The target was the plasmid mobilization relaxosome protein MobC from Eubacteriales, possibly a single domain of it: MKARTYKKLLRLNQDEQERLRYLSKSTGLNQEQVLRKVLMDAPLLERPTADYIKMSRQIAALGNNLNQLAHIANASGKVSNTDLLTAKQIMEQIWRYIKGGGVQ

The starting design was a 93-residue minibinder: SKDNKKVLKYLVQLKEIIQIYEKIIDKADEGDFKKMEKLAKKMRKKIKKLGKKLAKLIKKSKSPAVVELAKMLAAQLKILHGYFEKFMKKVSQ

Here is the predicted structure of the unmutated complex.
Amino acid sequence: MKARTYKKLLRLNQDEQERLRYLSKSTGLNQEQVLRKVLMDAPLLERPTADYIKMSRQIAALGNNLNQLAHIANASGKVSNTDLLTAKQIMEQIWRYIKGGGVQ
Amino acid sequence: SKDNKKVLKYLVQLKEIIQIYEKIIDKADEGDFKKMEKLAKKMRKKIKKLGKKLAKLIKKSKSPAVVELAKMLAAQLKILHGYFEKFMKKVSQ
């Protein structure tokens, strides 16, 4: 085992402390051992990229246009082929953002 | 026509599935894996249902405009499903 030469101060709120105490009791490990095991074994999620978050917001904005079109169509009971062309164009714009291109 | 209304409804359902995927990503980022897994089950159900509806519409509709749009939606749904399952595999490891 390699020497432990780095020190970190960790402050916990009440919920975090209660969870750590529970894990210590349930495993028989002391709190430092619990924290070390979680650090070494727990998978952490990578944050979504900024492009992914931006894309999700653009998809939501375009999706509101689709909801409006569907609402009008439900109220009238009729959907023309022109309405389908409009819906297709909106969905193609959404898909461009999903594929990473925001070109108009 | 009735098929025009139907394919538009399926398009809205695909948009709703995309929104659930956004929520899954948000819950994973927040560390709320319990809510993330509940949303993932919902997304899988909706993907399966929509996929069957689109396949049926493609097979049965006599409208070329409807079939073309339904095929586009089915392709987009398949790709979105692939992105989602890759994300869930990474989160589970």

The site lay mainly on MobC's helices, where the nonpolar Ile59, Leu66, Leu84, Met91, Trp95 and Ile98 were joined by the polar Asn81 and Lys88 and by loop residues such as Val79. The binder covered it chiefly with helices 1 and 3. All structures and binding outcomes described here were computed, not measured.

## Mutant 1

Gln19Lys+Gln93Arg ranked lower than the start, which remained the working design. Binder Gln19 in helix 1 had no steady partner, and the terminal Gln93 only grazed target Pro43. The mutant could not be placed reliably, and these sparse contacts did not explain why.

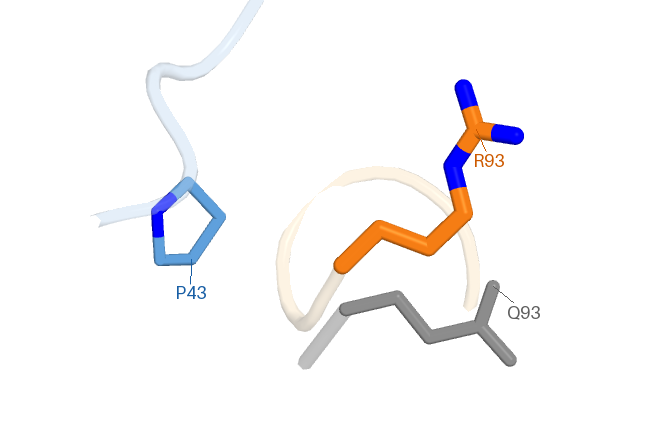
Gln93Arg overlaid on the earlier pose near target Pro43, with the old side chain gray, the new one orange and target residues blue. Here and below, any dashes link polar atoms that lie close in one sampled model; the text counts only contacts that most of the models share.

## Mutant 2

Leu11Ala+Lys15Asn ranked far higher and became the working design. In helix 1, Leu11 had touched target Leu66, Ala87 and Met91; alanine kept only Leu66. Asn15 gave up lysine's hydrogen bond to target Asn67. Nearby, binder Leu8 and Val12 gained contacts with target Ala70 and Leu66, respectively. Smaller side chains may have let the helix settle better, though neither mutation was tested alone.

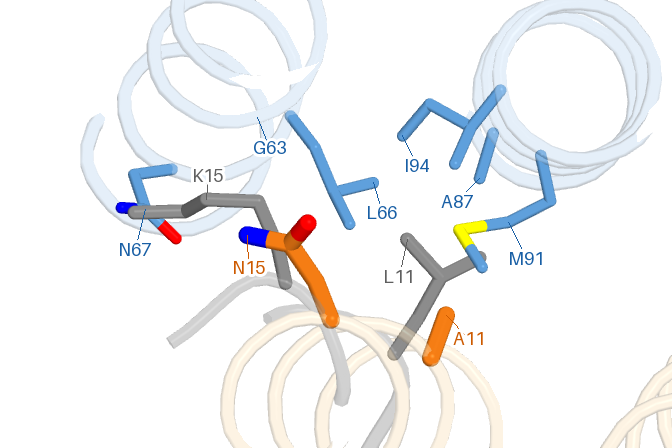
Leu11Ala+Lys15Asn beside target Leu66, Asn67, Ala87 and Met91.

## Mutant 3

Asp29Asn+Leu69Lys ranked far lower and was dropped. Binder Asp29 had rested on target Pro48, and Leu69 in helix 3 on target Leu84 and Lys88. No dependable pose emerged, but lysine plausibly suffered from bringing a positive charge to a nonpolar patch beside another lysine.

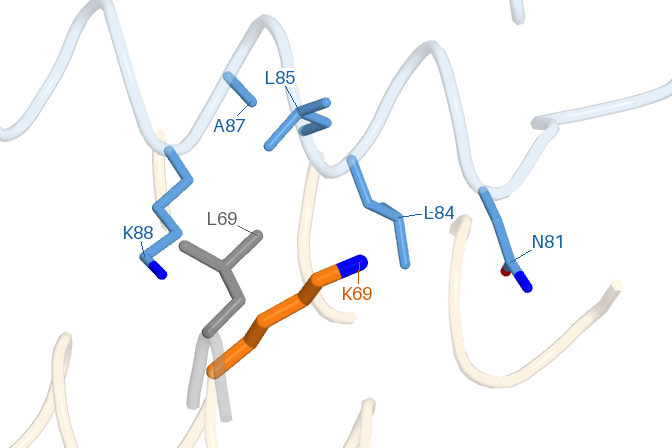
Leu69Lys overlaid on the earlier pose near target Leu84 and Lys88.

## Mutant 4

Ala28Met left the rank about unchanged and was not kept. The longer side chain, late in helix 1, merely exchanged a faint contact with target Leu45 for one with Leu44.

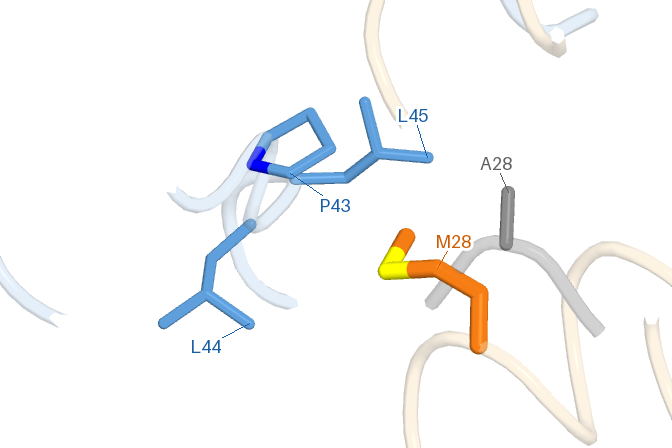
Ala28Met near target Pro43, Leu44 and Leu45.

## Mutant 5

With Asn4Glu+Ala11Met, the binder ranked far lower, so the working design stood. Near the start of helix 1, Glu4 still lay against target Val79 and Leu84 but lost asparagine's hydrogen bonds to the Val79 backbone and Asn81. A carboxylate cannot donate hydrogen bonds as an amide does. Met11 restored bulk, meeting target Ala87 and Met91 instead of Leu66. Either change could have been costly.

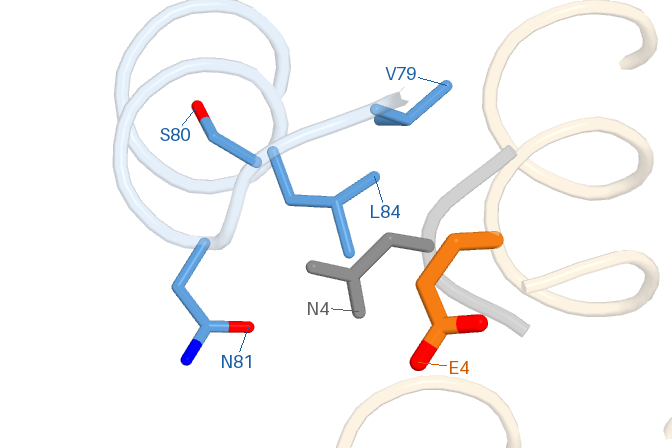
Asn4Glu beside target Val79, Asn81 and Leu84.

## Mutant 6

Asp29Glu+Ala65Tyr ranked about level with the working design and was set aside. Glu29 lost touch with target Pro48, while Tyr65 in helix 3 leaned on target Asn81 and Leu85. The effects may have been small or may have cancelled.

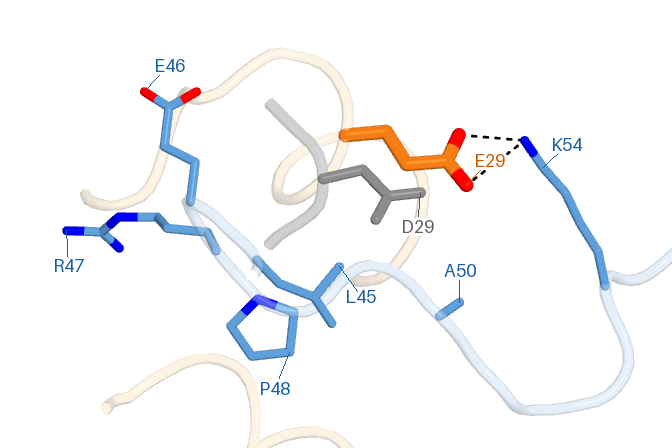
Asp29Glu near target Glu46, Arg47 and Pro48.

## Mutant 7

Leu14Phe+Asp29Ser ranked higher and was carried forward. Midway along helix 1, Phe14 met target Met91 just as leucine had. Ser29 left target Pro48 and brushed Glu46. A broader nonpolar face or the removal of a negative charge near that glutamate might have helped, but the contacts did not settle which.

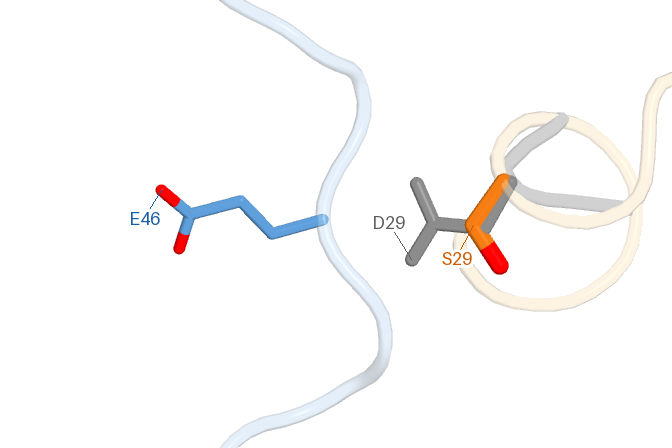
Asp29Ser near target Glu46, with the old binder overlaid on the new pose.

## Mutant 8

Leu69Val+Met72Glu came out far lower and was discarded. The shorter Val69 scarcely reached target Leu84 and no longer met Lys88. One turn along helix 3, Met72 had spanned target Lys88, Met91 and Glu92. Glutamate formed a salt bridge to Lys88 but lost Met91 and sat near the like-charged Glu92. The new ion pair apparently could not make up for the lost packing.

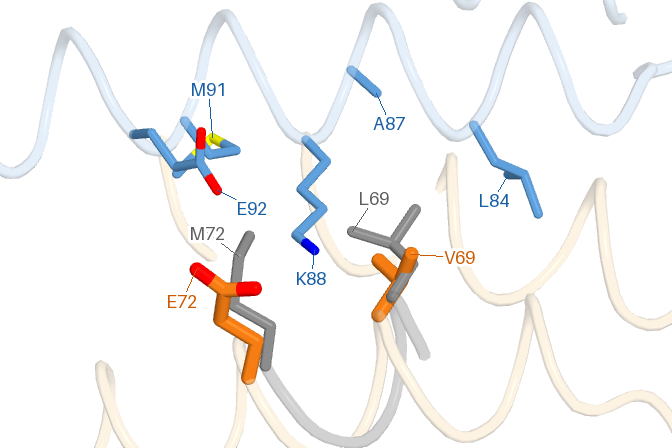
Leu69Val+Met72Glu facing target Leu84, Lys88, Met91 and Glu92.

## Mutant 9

Val66Trp+Leu73Arg ranked far lower, leaving the working design in place. In helix 3, Val66 had skimmed target Leu84, and Leu73 had pressed against target Met91. The mutant had no reliable pose, so crowding by tryptophan and burial of arginine's charge were only possible explanations.

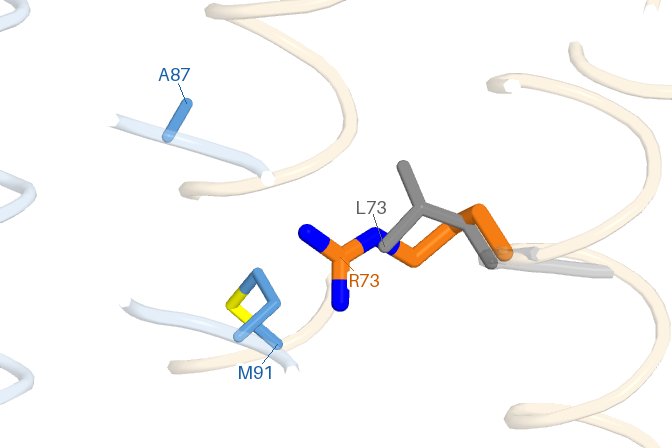
Leu73Arg overlaid on the earlier pose near target Ala87 and Met91.

## Mutant 10

Ala11Thr+Leu69Phe ranked lower and was not retained. Both residues kept their partners, with Thr11 adding target Met91 and Phe69 adding target Ala87. However, binder Glu68 stopped packing against target Lys88, suggesting that the extra bulk disturbed the surrounding fit.

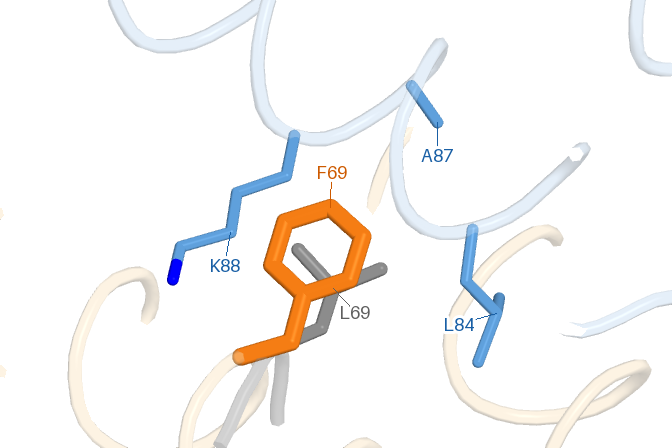
Leu69Phe against target Leu84, Ala87 and Lys88.

## Mutant 11

Ile79Gly ranked higher and joined the working design. Isoleucine in helix 3 had lain against target Trp95, which glycine hardly touched. Glycine usually destabilizes a helix, and losing a contact did not itself explain the gain. Removing the branched side chain may have given the large tryptophan ring more room.

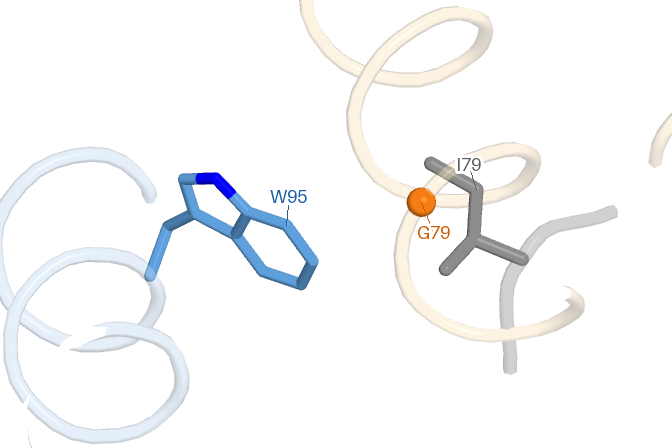
Ile79Gly beside target Trp95.

## Mutant 12

Phe33Asp+Val91Ile made little difference to the rank and was left out. Phe33 in helix 2 had only grazed target Arg19, and aspartate found no lasting partner. Ile91, at the end of helix 3, reached target Leu45 without evident net benefit.

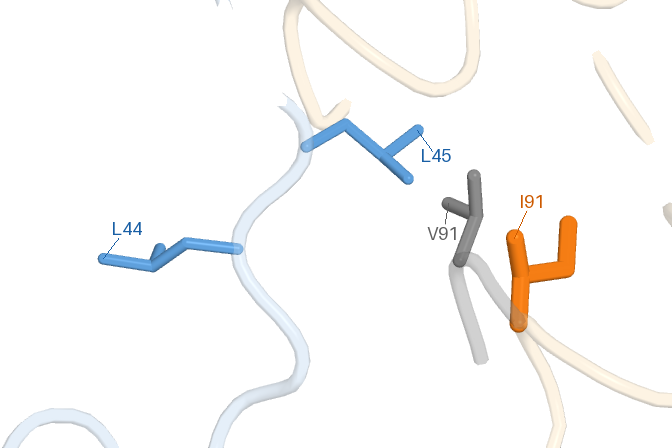
Val91Ile near target Leu44 and Leu45.

## Mutant 13

Ala65Glu ranked about the same, so alanine stayed. Glutamate turned a slight contact with target Asn81 into packing and a hydrogen bond. Polar groups must shed water to pair up, which may have offset any gain.

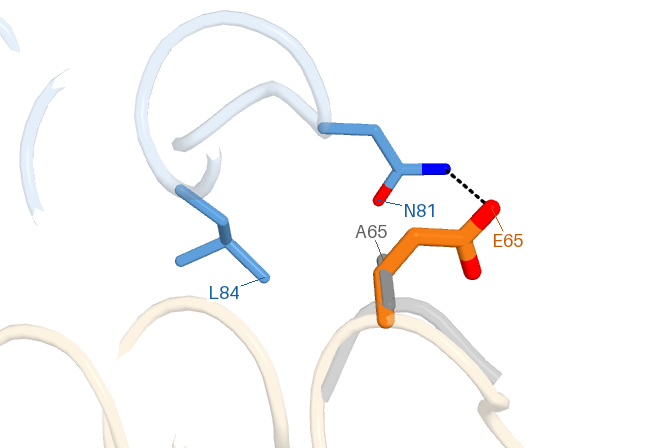
Ala65Glu beside target Asn81 and Leu84.

## Mutant 14

Asn4Tyr+Phe14Trp ranked lower and was dropped. Tyr4 spread over target Val79, Ser80, Asn81 and Leu84 but made neither of asparagine's hydrogen bonds. Trp14 extended beyond target Met91 to Trp95 and Ile98. Meanwhile, binder Glu68, Leu69 and Leu80 each lost packing, as though the larger rings on helix 1 had unsettled helix 3.

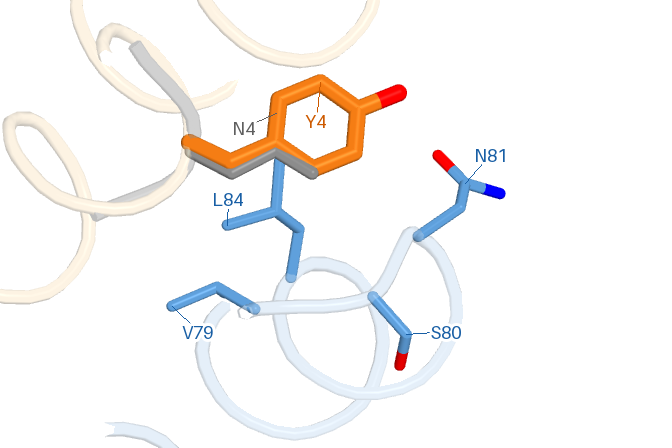
Asn4Tyr against target Val79, Ser80, Asn81 and Leu84.

## Mutant 15

After Phe14Arg+Ile18Leu, the rank was essentially unchanged, and the working design stood. Arg14 still met target Met91, presumably through its nonpolar stem, and Leu18 preserved isoleucine's contact with target Ile98. Both helix 1 positions seemed to tolerate some variety.

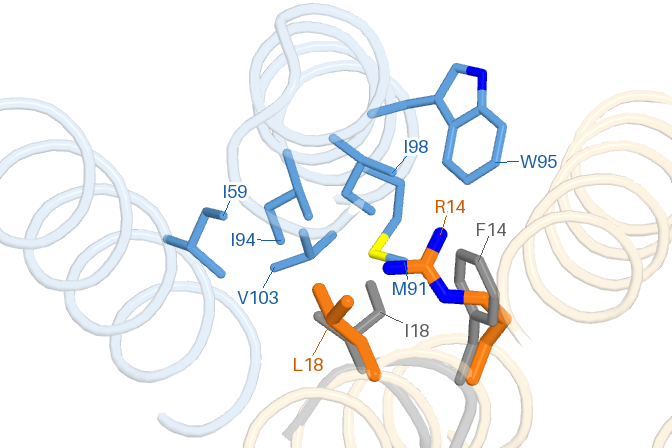
Phe14Arg+Ile18Leu near target Met91, Trp95 and Ile98.

## Mutant 16

Ala28Tyr+Ser29Gly ranked on a par with the working design and was not adopted. Tyr28 hydrogen-bonded to the backbone of target Pro43 and rested on Leu45, while Gly29 lost serine's faint contacts with the same loop. Enlarging position 28 again brought no clear advantage.

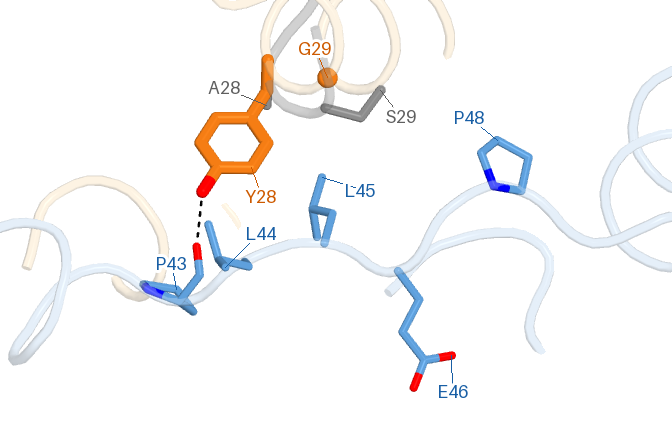
Ala28Tyr+Ser29Gly along target Pro43, Leu45, Glu46 and Pro48.

## Mutant 17

Phe14Leu+Glu22Leu ranked higher and became the working design. Position 14 returned to leucine, still against target Met91. Further along helix 1, Leu22 traded glutamate's hydrogen bond to target Ser56 for packing against Tyr52 and Ile59, while its backbone hydrogen-bonded to Tyr52. A nonpolar side chain plausibly suited this patch better, although the two mutations were not separated.

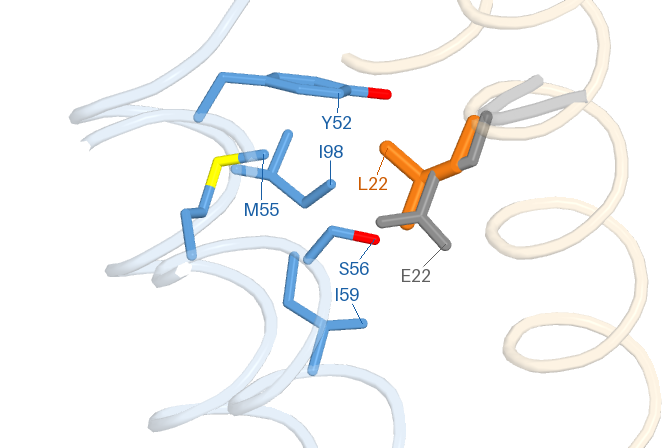
Glu22Leu beside target Tyr52, Ser56 and Ile59.

## Mutant 18

Gln19His+Leu69Trp ranked lower and was not kept. His19 firmed up a slight contact with target Ile59, and Trp69 added target Ala87 and Met91 to leucine's partners. Yet binder Ala11, Glu68 and Met72 lost their packing against target Leu66, Lys88 and Met91, respectively. The bulky ring may have displaced its neighbours.

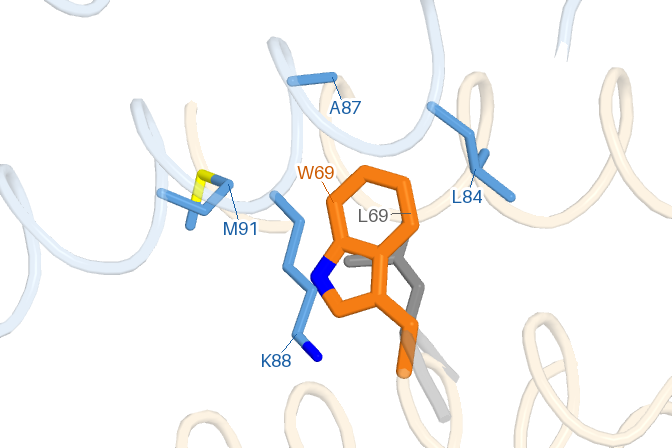
Leu69Trp against target Leu84, Ala87, Lys88 and Met91.

## The resulting design

Mutant 17 was best overall, ranking far higher than the start in predicted binding. It carried Leu11Ala+Lys15Asn+Glu22Leu+Asp29Ser+Ile79Gly: SKDNKKVLKYAVQLNEIIQIYLKIIDKASEGDFKKMEKLAKKMRKKIKKLGKKLAKLIKKSKSPAVVELAKMLAAQLKGLHGYFEKFMKKVSQ

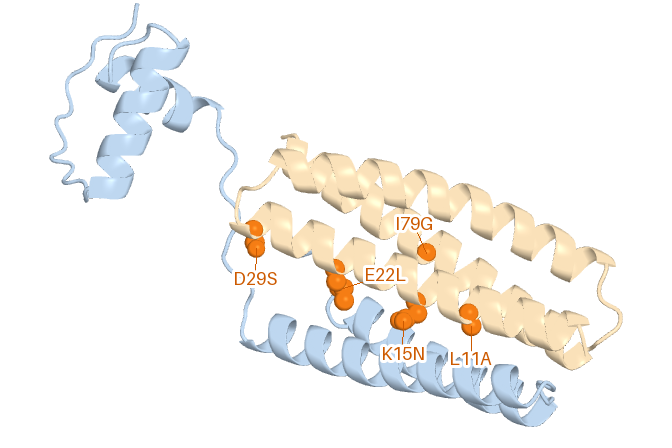
The whole final complex, with MobC pale blue, the binder pale orange and side chains that differ from the start as orange spheres.

The predictions favored a closely fitted, mostly nonpolar face on helices 1 and 3. On helix 1, that meant the Asn4 amide bonding to target Val79 and Asn81, compact residues at 11 and 15 over target Leu66, and leucine at 22 against target Tyr52 and Ile59. Positions 14 and 18 accepted different side chains that covered target Met91 and Ile98. On helix 3, the predictions favored Leu69, Met72 and Leu73 across target Leu84, Lys88 and Met91, alongside Glu68's salt bridge to Lys88, with glycine at 79 beside target Trp95.

The changes to avoid, judged from paired mutations, were losing Asn4's hydrogen bonds, enlarging Ala11, making Leu69 smaller or bulkier, and placing charge at 69, 72 or 73. Extra contacts from binder positions 28, 65 and 91 brought little predicted benefit, and added bulk in the main interface often came with contacts lost elsewhere.